The target is the HTH araC/xylS-type domain-containing protein from Pseudoxanthomonas.

Target sequence: MQQRTWVAGSIAIGASASGQREARARAVVRALTHIEARFHEPLTLSGIAAAAHVSRFHFARLFRQEIRMSPMQYVRWRRILEAKRLLRAGQVPLTLIATGVGFFDQSHFSRAFRSATGLTPHQYASRGVIEHDAGEPDASLPAIRLPPWSTHVPIP
Starting binder: DDDDFLSEEDQIAFFKALLRALKELEKDPSASSEDIDSLARIIIRLEREIREENGGSFFDFLNQQ

Predicted complex (target, then binder):
């Protein structure tokens, strides 16, 4: 697995294929950590790339190769995931969710949400009240089994 | 694309990529524990939120693959 891979901003010129994969993994982690902390705020590709210690011009390709989606697709997906959670919980007014999860306005949010779910946010909130056909998948379903590596990492 | 929603297949590939990245960091003696902890917390949070959204069936690939 010998591949010449350039990671902009990397100091490790000529690093082995294993070393390059680790450097790319670290860059991805920094990007994801930055997005997780700030997805509800305005984000730019440049800001995410800076957090990853990778030039803007190389970052999007690196991220897409590692994560299988562009950085801004991931941000949008994360925002929609949070919106679904808020709608199911029913504790935040519908009018506040769009900007609360980071969309510019209700119109952009509603379009993205319908594209992702097939439902408007209002329709989604109404269907969530009925608990899905399988019910709330909690104590009655097996919890996801984490790989053994997760038991050696401080979670909270 | 901005308008395209990720398919379930793409979401699974994404989650597999996160797990792989964590394994790579854990093998790297120069990787900081903070980076490892950060990625693990993201994975756990995403697992929790996806499970609440879709139920446990999304993660069946961990048992069958």

Nobody measured binding here: the structures and the effects of the mutations alike are the output of a structure prediction model.

The first step makes two mutations in the binder, Arg41Gln in its second helix and Gly55Leu in the loop after it. The calculation rates the pair as neutral, so the best design so far stays as it was. Neither position holds a steady contact with the target before or after. The pose shifts a little: binder Asp2 gains a salt bridge with the target's Arg76, while binder Glu53 loses its hydrogen bond to the target's Tyr124. Changes away from the interface probably have little to act on.

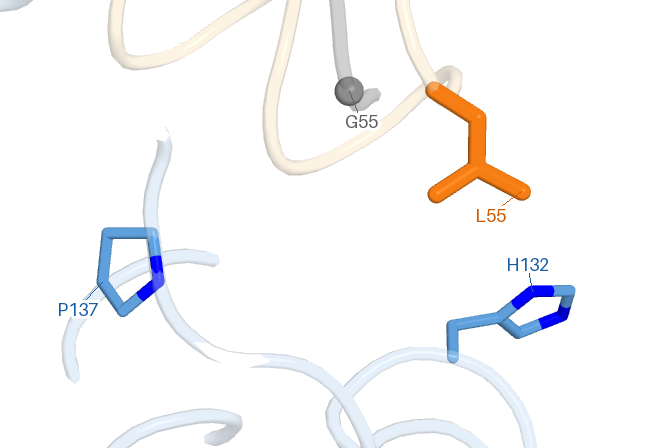
Gly55Leu, with the old side chain in gray, the new one in orange and the target's His132 and Pro137 in blue. The close-ups each come from a single predicted structure, whose polar contacts are dashed; the description keeps to bonds found in a majority of the models.

The second step combines Ile42Ala and Glu47Asp, both in helix 2. It is strongly disfavored by the calculation and is dropped. Ile42 had been packing against the target's Leu32, Thr33 and Glu36, whereas Glu47 had no steady partner. The model finds no dependable placement for the variant. Alanine is much smaller than isoleucine, so lost hydrophobic contact at 42 is a likely contributor, though the two mutations are not separated.

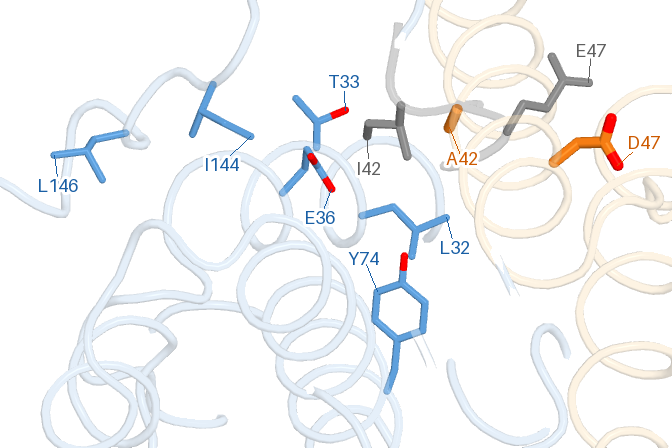
Ile42Ala and Glu47Asp, shown with target residues Leu32, Thr33, Glu36, Tyr74, Ile144 and Leu146.

Next come Arg51Glu and Glu52Pro, neighbors near the end of helix 2. Predicted affinity is essentially unchanged, and neither mutation is kept. Glu52 had formed a salt bridge with the target's Arg88, and Pro52 touches nothing steadily. Glu51 takes over that salt bridge and adds a hydrogen bond to the target's Tyr124, where Arg51 had no steady contact. The even result plausibly reflects one acid standing in for another.

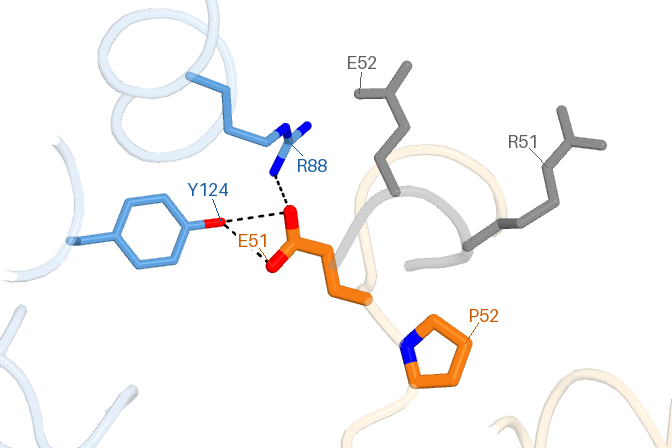
Arg51Glu and Glu52Pro beside the target's Arg88 and Tyr124, with the old binder laid onto the new pose.

The fourth step carries Ala17Leu in helix 1, Ile43Val in helix 2 and Leu62His in helix 3. The modelled interaction gets far weaker, and the best design so far stands. Beforehand, Ala17 only grazed the target's Glu66, and the other two positions had no steady contact. With no trustworthy pose for the variant, the contacts cannot say which mutation does the harm.

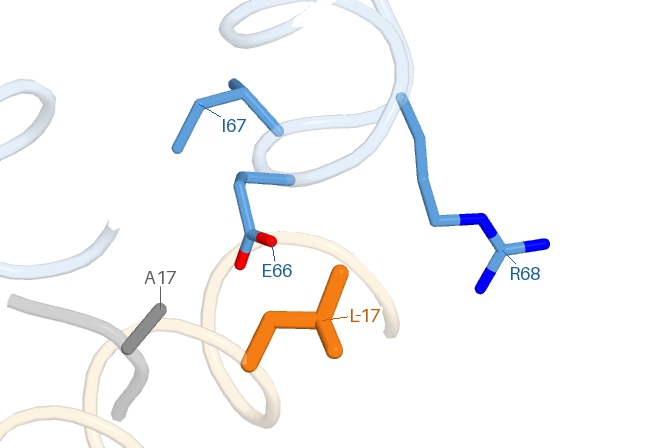
Ala17Leu, shown with the target's Glu66, Ile67 and Arg68.

Phe5Gly in the N-terminal loop, Leu19Lys in helix 1 and Arg45Trp in helix 2 are then made together. The calculation disfavors the set heavily, and it is rejected. Phe5 had packed on the target's Ser115 and Ala116; Arg45 had paired with the target's Glu36 while sitting near its like-charged Arg78; Leu19 had no steady contact. The variant cannot be placed reliably. Tryptophan carries no charge to pair with Glu36, which may be part of the cost, but the mutations are not isolated.

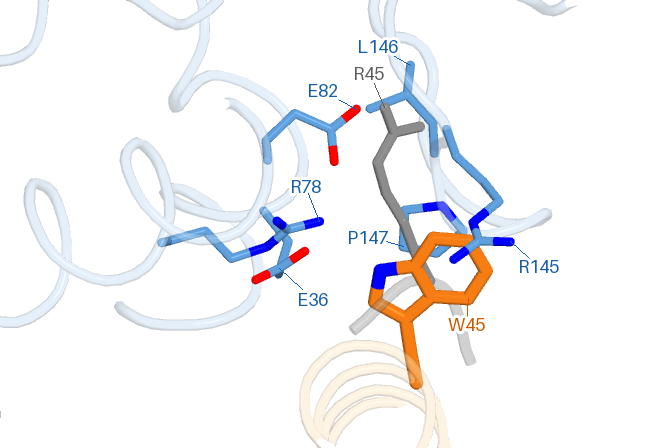
Arg45Trp, shown with target residues Glu36, Arg78, Glu82, Arg145, Leu146 and Pro147.

Step six joins Leu22Met in helix 1 with Asp35Glu and Arg51Val in helix 2. Predicted affinity barely moves, and the design is not adopted. Asp35 had packed on the target's Val29; Glu35 instead forms a salt bridge with the target's Arg26. Positions 22 and 51 have no steady target contact in either version. Elsewhere, binder Glu49 trades its salt bridge with the target's Arg78 for one with Arg88 and no longer packs on Leu81. The gains and losses appear to balance.

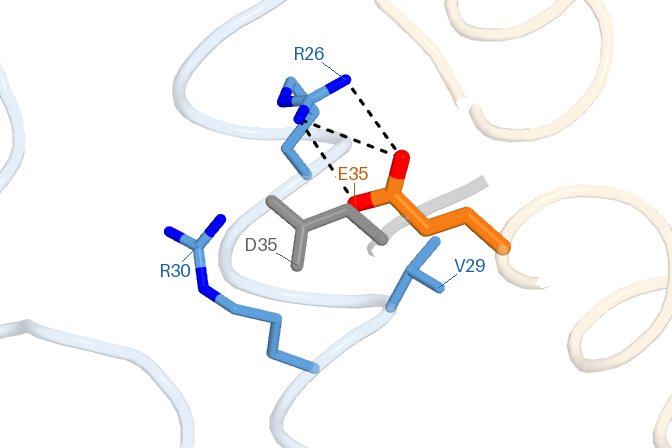
Asp35Glu beside the target's Arg26, Val29 and Arg30.

Glu24Ala in helix 1 is now tested with Glu47Ile and Glu49Asp in helix 2. The calculation sees no real difference, so the best design so far is retained. Glu24 had a salt bridge with the target's Arg21 but also sat near the like-charged Glu22; Ala24 has neither relationship. Asp49 keeps the salt bridge to the target's Arg78 but loses packing on Leu81 and Arg85, and Ile47 makes only slight contact with the target's Leu146. Aspartate has the same charge as glutamate on a shorter side chain, which fits this partial retention.

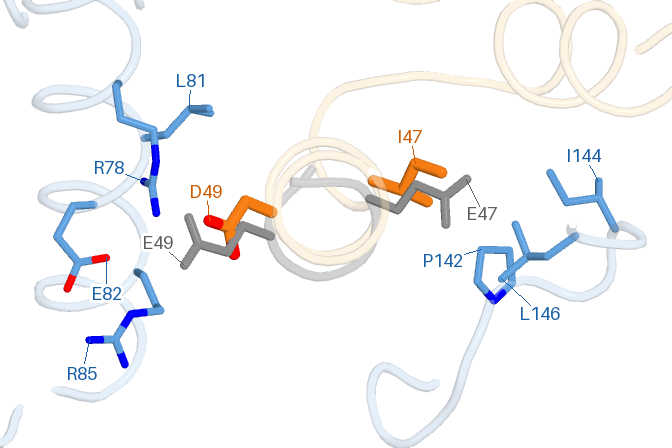
Glu49Asp and Glu47Ile, shown with target residues Arg78, Leu81, Glu82, Arg85, Pro142, Ile144 and Leu146.

Another set changes Glu24Ile and Leu25Tyr in helix 1 and Ile36Phe in helix 2. Predicted affinity is lower, and the set is discarded. Ile24 just brushes the target's Arg21 in place of the salt bridge, and Tyr25 still packs on the target's Arg26 and Val29 but not on Ala25. Position 36 has no steady contact either way. Since Glu24Ala came through in its own set, losing the charge at 24 is probably not the whole story. The shifted pose also costs binder Leu6 its packing on the target's Trp77 and Glu49 its salt bridge with Arg78.

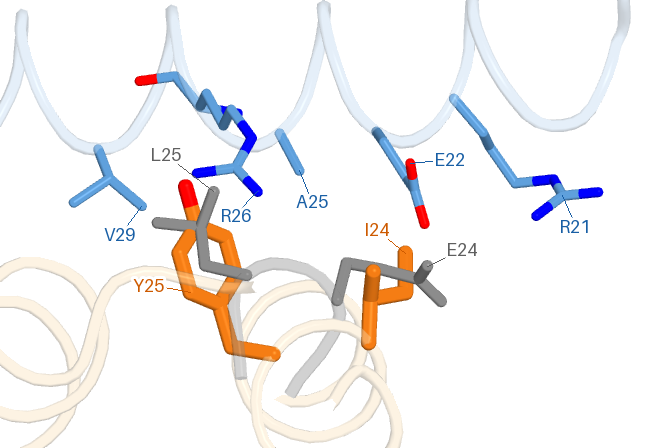
Leu25Tyr and Glu24Ile, shown with the target's Arg21, Glu22, Ala25, Arg26 and Val29.

Asp37Phe, Leu46Thr and Glu47Met, all in helix 2, make up the ninth step. The modelled interaction is about as strong as before, and nothing is carried forward. Leu46 had packed on the target's Trp77, which Thr46 meets only lightly; the other two positions have no steady contact before or after. Binder Glu49 loses its salt bridge with the target's Arg78, while binder Arg45 now packs on that arginine. A smaller, more polar side chain at 46 seems tolerable in this setting.

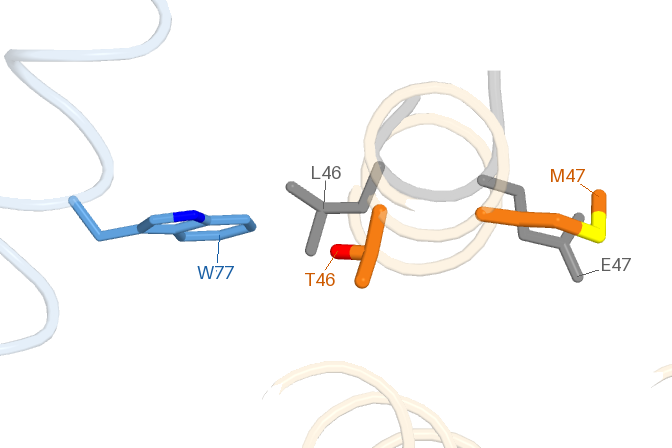
Leu46Thr and Glu47Met near the target's Trp77, with the old binder laid onto the new pose.

In the N-terminal loop, Asp3Asn and Phe5Asp are made together. The pair is favored by the calculation, and both mutations enter the best design so far. Asn3 gives up a salt bridge with the target's Arg76 and lightly touches Gln73. Phe5 had packed on the target's Ser115 and Ala116; Asp5 keeps contact with Ala116 and its side chain hydrogen-bonds to that residue's backbone. A polar side chain able to make this bond may suit the spot better than phenylalanine, although the mutations were not tested apart.

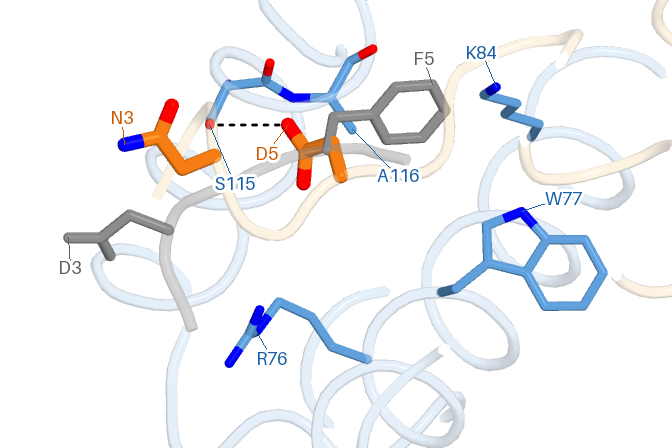
Phe5Asp and Asp3Asn, shown with the target's Arg76, Trp77, Lys84, Ser115 and Ala116.

From this new design, Asp2Asn and Asp4Tyr are tried in the same loop. Their predicted effect is nil, and they are set aside. Position 2 loses a hydrogen bond made by its backbone to the target's Ser115, keeping slight contact. Asp4 had a salt bridge with the target's Arg76; Tyr4 packs on Arg76 and also on Ile80, Phe103 and Ala112. Tyrosine's larger aromatic surface appears to make up for the lost charge pair.

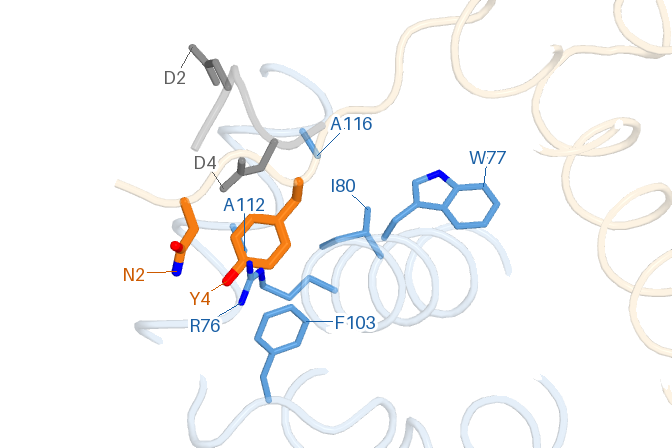
Asp4Tyr and Asp2Asn beside the target's Arg76, Trp77, Ile80, Phe103, Ala112 and Ala116, with the old binder laid onto the new pose.

The twelfth step brings Phe14Leu in helix 1, Asp28Pro in the loop between helices and Leu39His in helix 2. It is very strongly disfavored by the calculation, and the design stays unchanged. Phe14 had packed on four target residues, Ile67, Met69, Tyr74 and Trp77; Asp28 lay against the target's Glu22, and Leu39 against Val29. No believable pose emerges. Leucine lacks phenylalanine's aromatic ring, so poorer filling at 14 may contribute, but any of the three could matter.

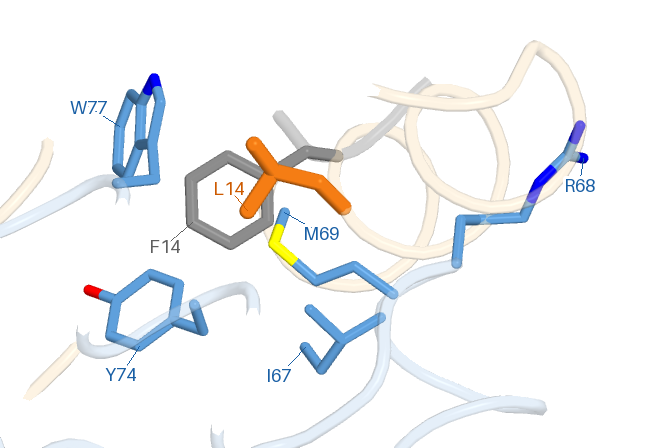
Phe14Leu, shown with the target's Ile67, Arg68, Met69, Tyr74 and Trp77, with the variant laid onto the earlier design's pose.

Leu6Met in the N-terminal loop, Leu22Pro in helix 1 and Ile50Thr in helix 2 follow. Predicted affinity falls sharply, and all three are abandoned. Leu6 had packed on the target's Met69 and Trp77, Leu22 on Trp149, and Ile50 on Trp77 and Leu81. The model offers no credible arrangement afterward. Proline tends to disrupt helices, so Leu22Pro is a reasonable suspect, without being singled out by the data.

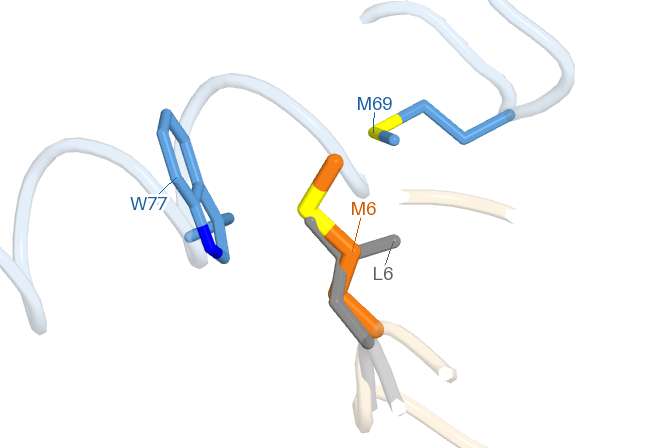
Leu6Met, shown with the target's Met69 and Trp77.

Step fourteen pairs Asp4Ser in the loop with Asp35His in helix 2. The modelled interaction becomes much weaker, and the pair is refused. Asp4 had packed on the target's Arg76 and formed a salt bridge with it; Ser4 has no steady contact. His35 still packs on the target's Val29, as Asp35 did. Serine is small and uncharged, so the lost hold on Arg76 is a plausible part of the penalty.

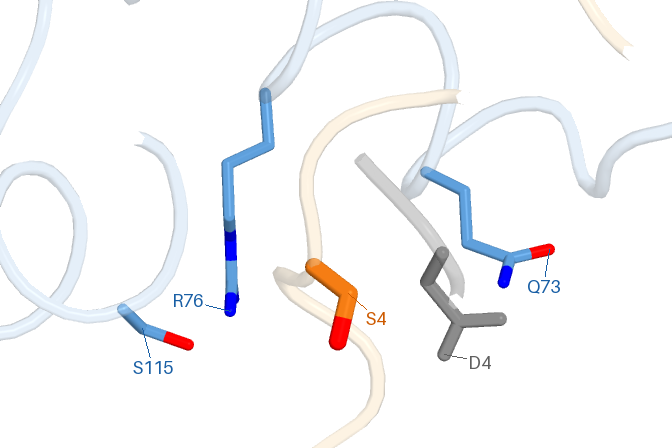
Asp4Ser, shown with the target's Gln73, Arg76 and Ser115.

Asp5Met in the loop and Leu22Trp in helix 1 are made next. The calculation disfavors them, and the best design so far keeps Asp5 and Leu22. Met5 packs on the target's Ser115 and Ala116 but lacks the side-chain hydrogen bond that Asp5 made to the backbone of Ala116. Trp22 packs on the target's Trp149, just as Leu22 did. The missing polar interaction at 5 may explain some of the drop, since methionine's side chain cannot replace it well.

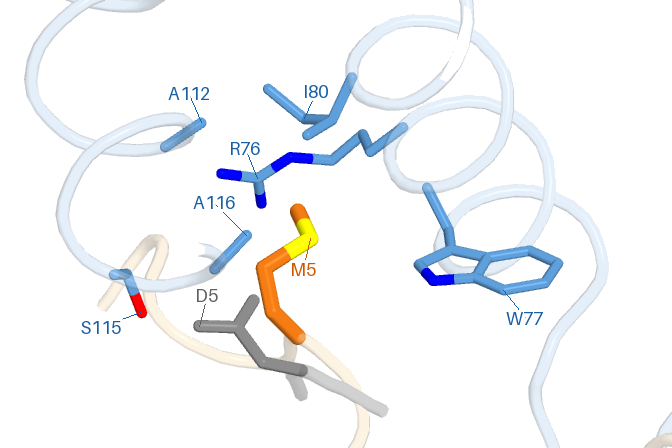
Asp5Met, shown with the target's Arg76, Trp77, Ile80, Ala112, Ser115 and Ala116.

The sixteenth step makes Ala21Leu in helix 1 with Arg45Lys and Glu52Ala in helix 2. Predicted affinity is higher, and all three mutations are carried forward. Leu21 packs on the target's Ala25 and Val28, where Ala21 had barely reached Ala25. Lys45 preserves the salt bridge and packing with the target's Glu36. Ala52 loses the salt bridge with the target's Arg88, and binder Glu24 loses its own with Arg21. Added hydrophobic contact from the larger Leu21 could outweigh these losses, though the gain belongs to the set.

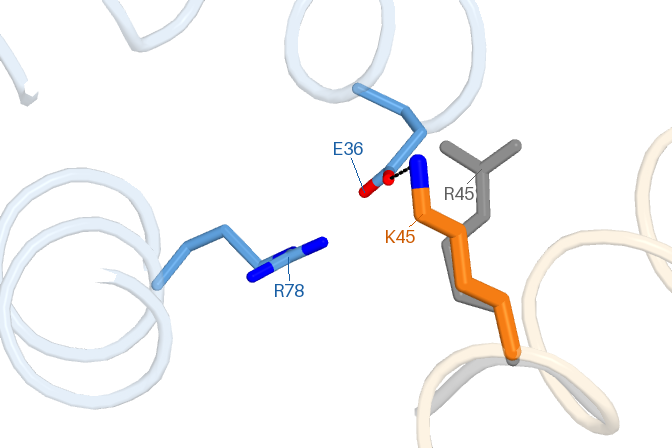
Arg45Lys beside the target's Glu36 and Arg78.

Asn3Gln, Gln11Leu and Leu39Ala, spread over the loop and both long helices, are now combined. The outcome is level with the best design so far, which therefore stays. Position 3 loses its backbone's hydrogen bond to the target's Gln73. Leu11 still packs on the target's Trp77 but without the hydrogen bond Gln11 made, and Ala39 still packs on Val29. New salt bridges from binder Glu24 to the target's Arg21 and from Asp35 to Arg30 may offset the losses.

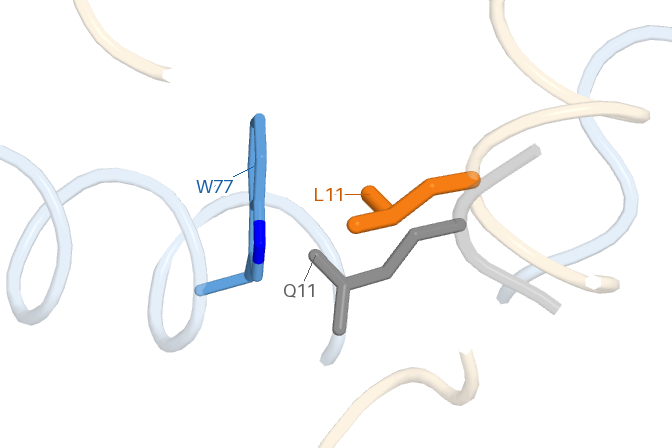
Gln11Leu, shown with the target's Trp77.

Ile44Tyr, Leu46Asp and Arg51Phe all fall in helix 2. Together they are severely disfavored by the calculation and are not kept. Tyr44 and Phe51 gain packing on the target's Pro156 and Ile144, where their predecessors had no steady contact. Asp46 still touches the target's Trp77 but loses Leu46's packing on Arg78. A charged aspartate is likely a poor match for a tryptophan surface, which also fits the milder result with uncharged threonine there.

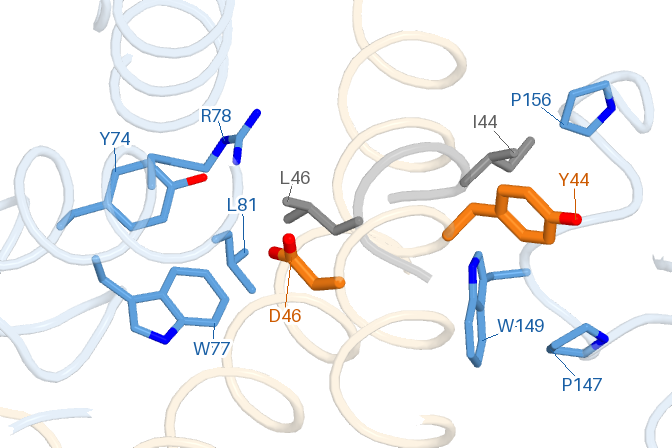
Leu46Asp and Ile44Tyr, shown with target residues Tyr74, Trp77, Arg78, Leu81, Pro147, Trp149 and Pro156.

Step nineteen unites Asp4Tyr in the loop, Ala17Ile in helix 1 and Gly56Pro in the loop after helix 2. The set is favored by the calculation, and all three mutations are adopted. Tyr4 exchanges the salt bridge with the target's Arg76 for packing on Arg76, Ile80, Phe103 and Ala112. Ile17 packs on the target's Ile67, as Ala17 did, and also on Arg68. Position 56 touches nothing steadily. More hydrophobic surface at 4 and 17 may help, but Asp4Tyr had no net effect in its earlier pairing, so the credit cannot be assigned to it alone.

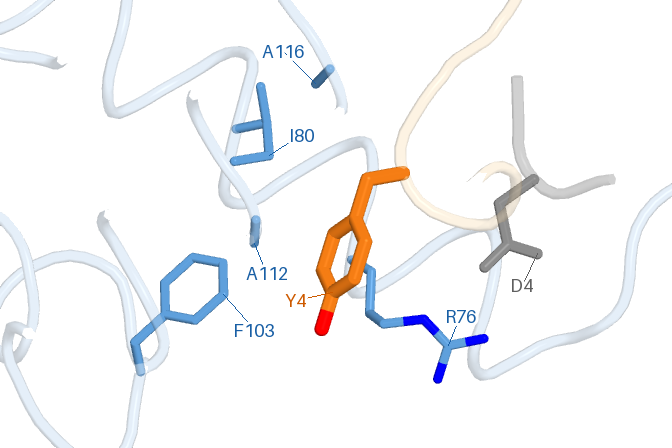
Asp4Tyr beside the target's Arg76, Ile80, Phe103, Ala112 and Ala116, with the old binder laid onto the new pose.

This is the overall best design, with a predicted affinity far higher than the starting binder's. It carries Asp3Asn, Asp4Tyr, Phe5Asp, Ala17Ile, Ala21Leu, Arg45Lys, Glu52Ala and Gly56Pro.

Best design: DDNYDLSEEDQIAFFKILLRLLKELEKDPSASSEDIDSLARIIIKLEREIRAENGPSFFDFLNQQ

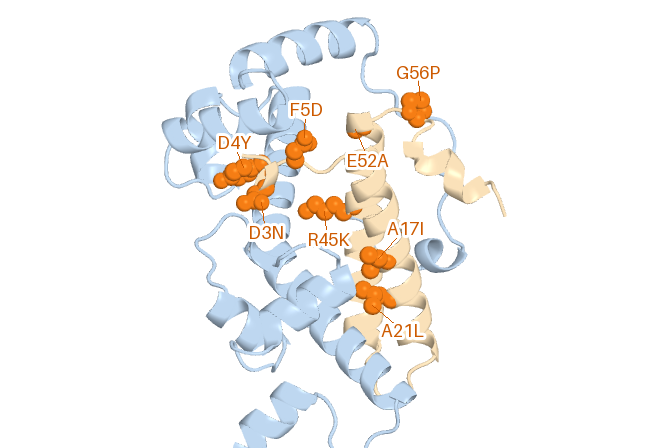
The whole complex of the best design, with the target in pale blue, the binder in pale orange and the side chains that differ from the start as orange spheres.

What the predictions favor for this target is a hydrophobic core framed by well-placed charges. Binder positions 6, 14, 42, 46 and 50 supply much of that core, with the target's Trp77 meeting all but 42. Large hydrophobic side chains look best at 42 and, less certainly, at 6, 14 and 50, where replacements were tested only in mixed sets. Position 46 tolerates threonine, but aspartate is best avoided. Position 39 seems to need only modest hydrophobic contact, since alanine is tolerated. Leucine at 21 and isoleucine at 17 belong to favored sets, though leucine at 17 appeared in a failed one.

Around the core, a positive charge at 45 suits the target's Glu36, and an acid at 49 suits its Arg78; aspartate is tolerated there. The acids at 24 and 52 look more expendable. In the N-terminal loop, aspartate at 5 is favored over phenylalanine or methionine in the sets tested, and position 4 accepts either aspartate or tyrosine against the target's Arg76, while serine loses that contact. Proline or tryptophan at 22 is a risk, although neither was tested alone.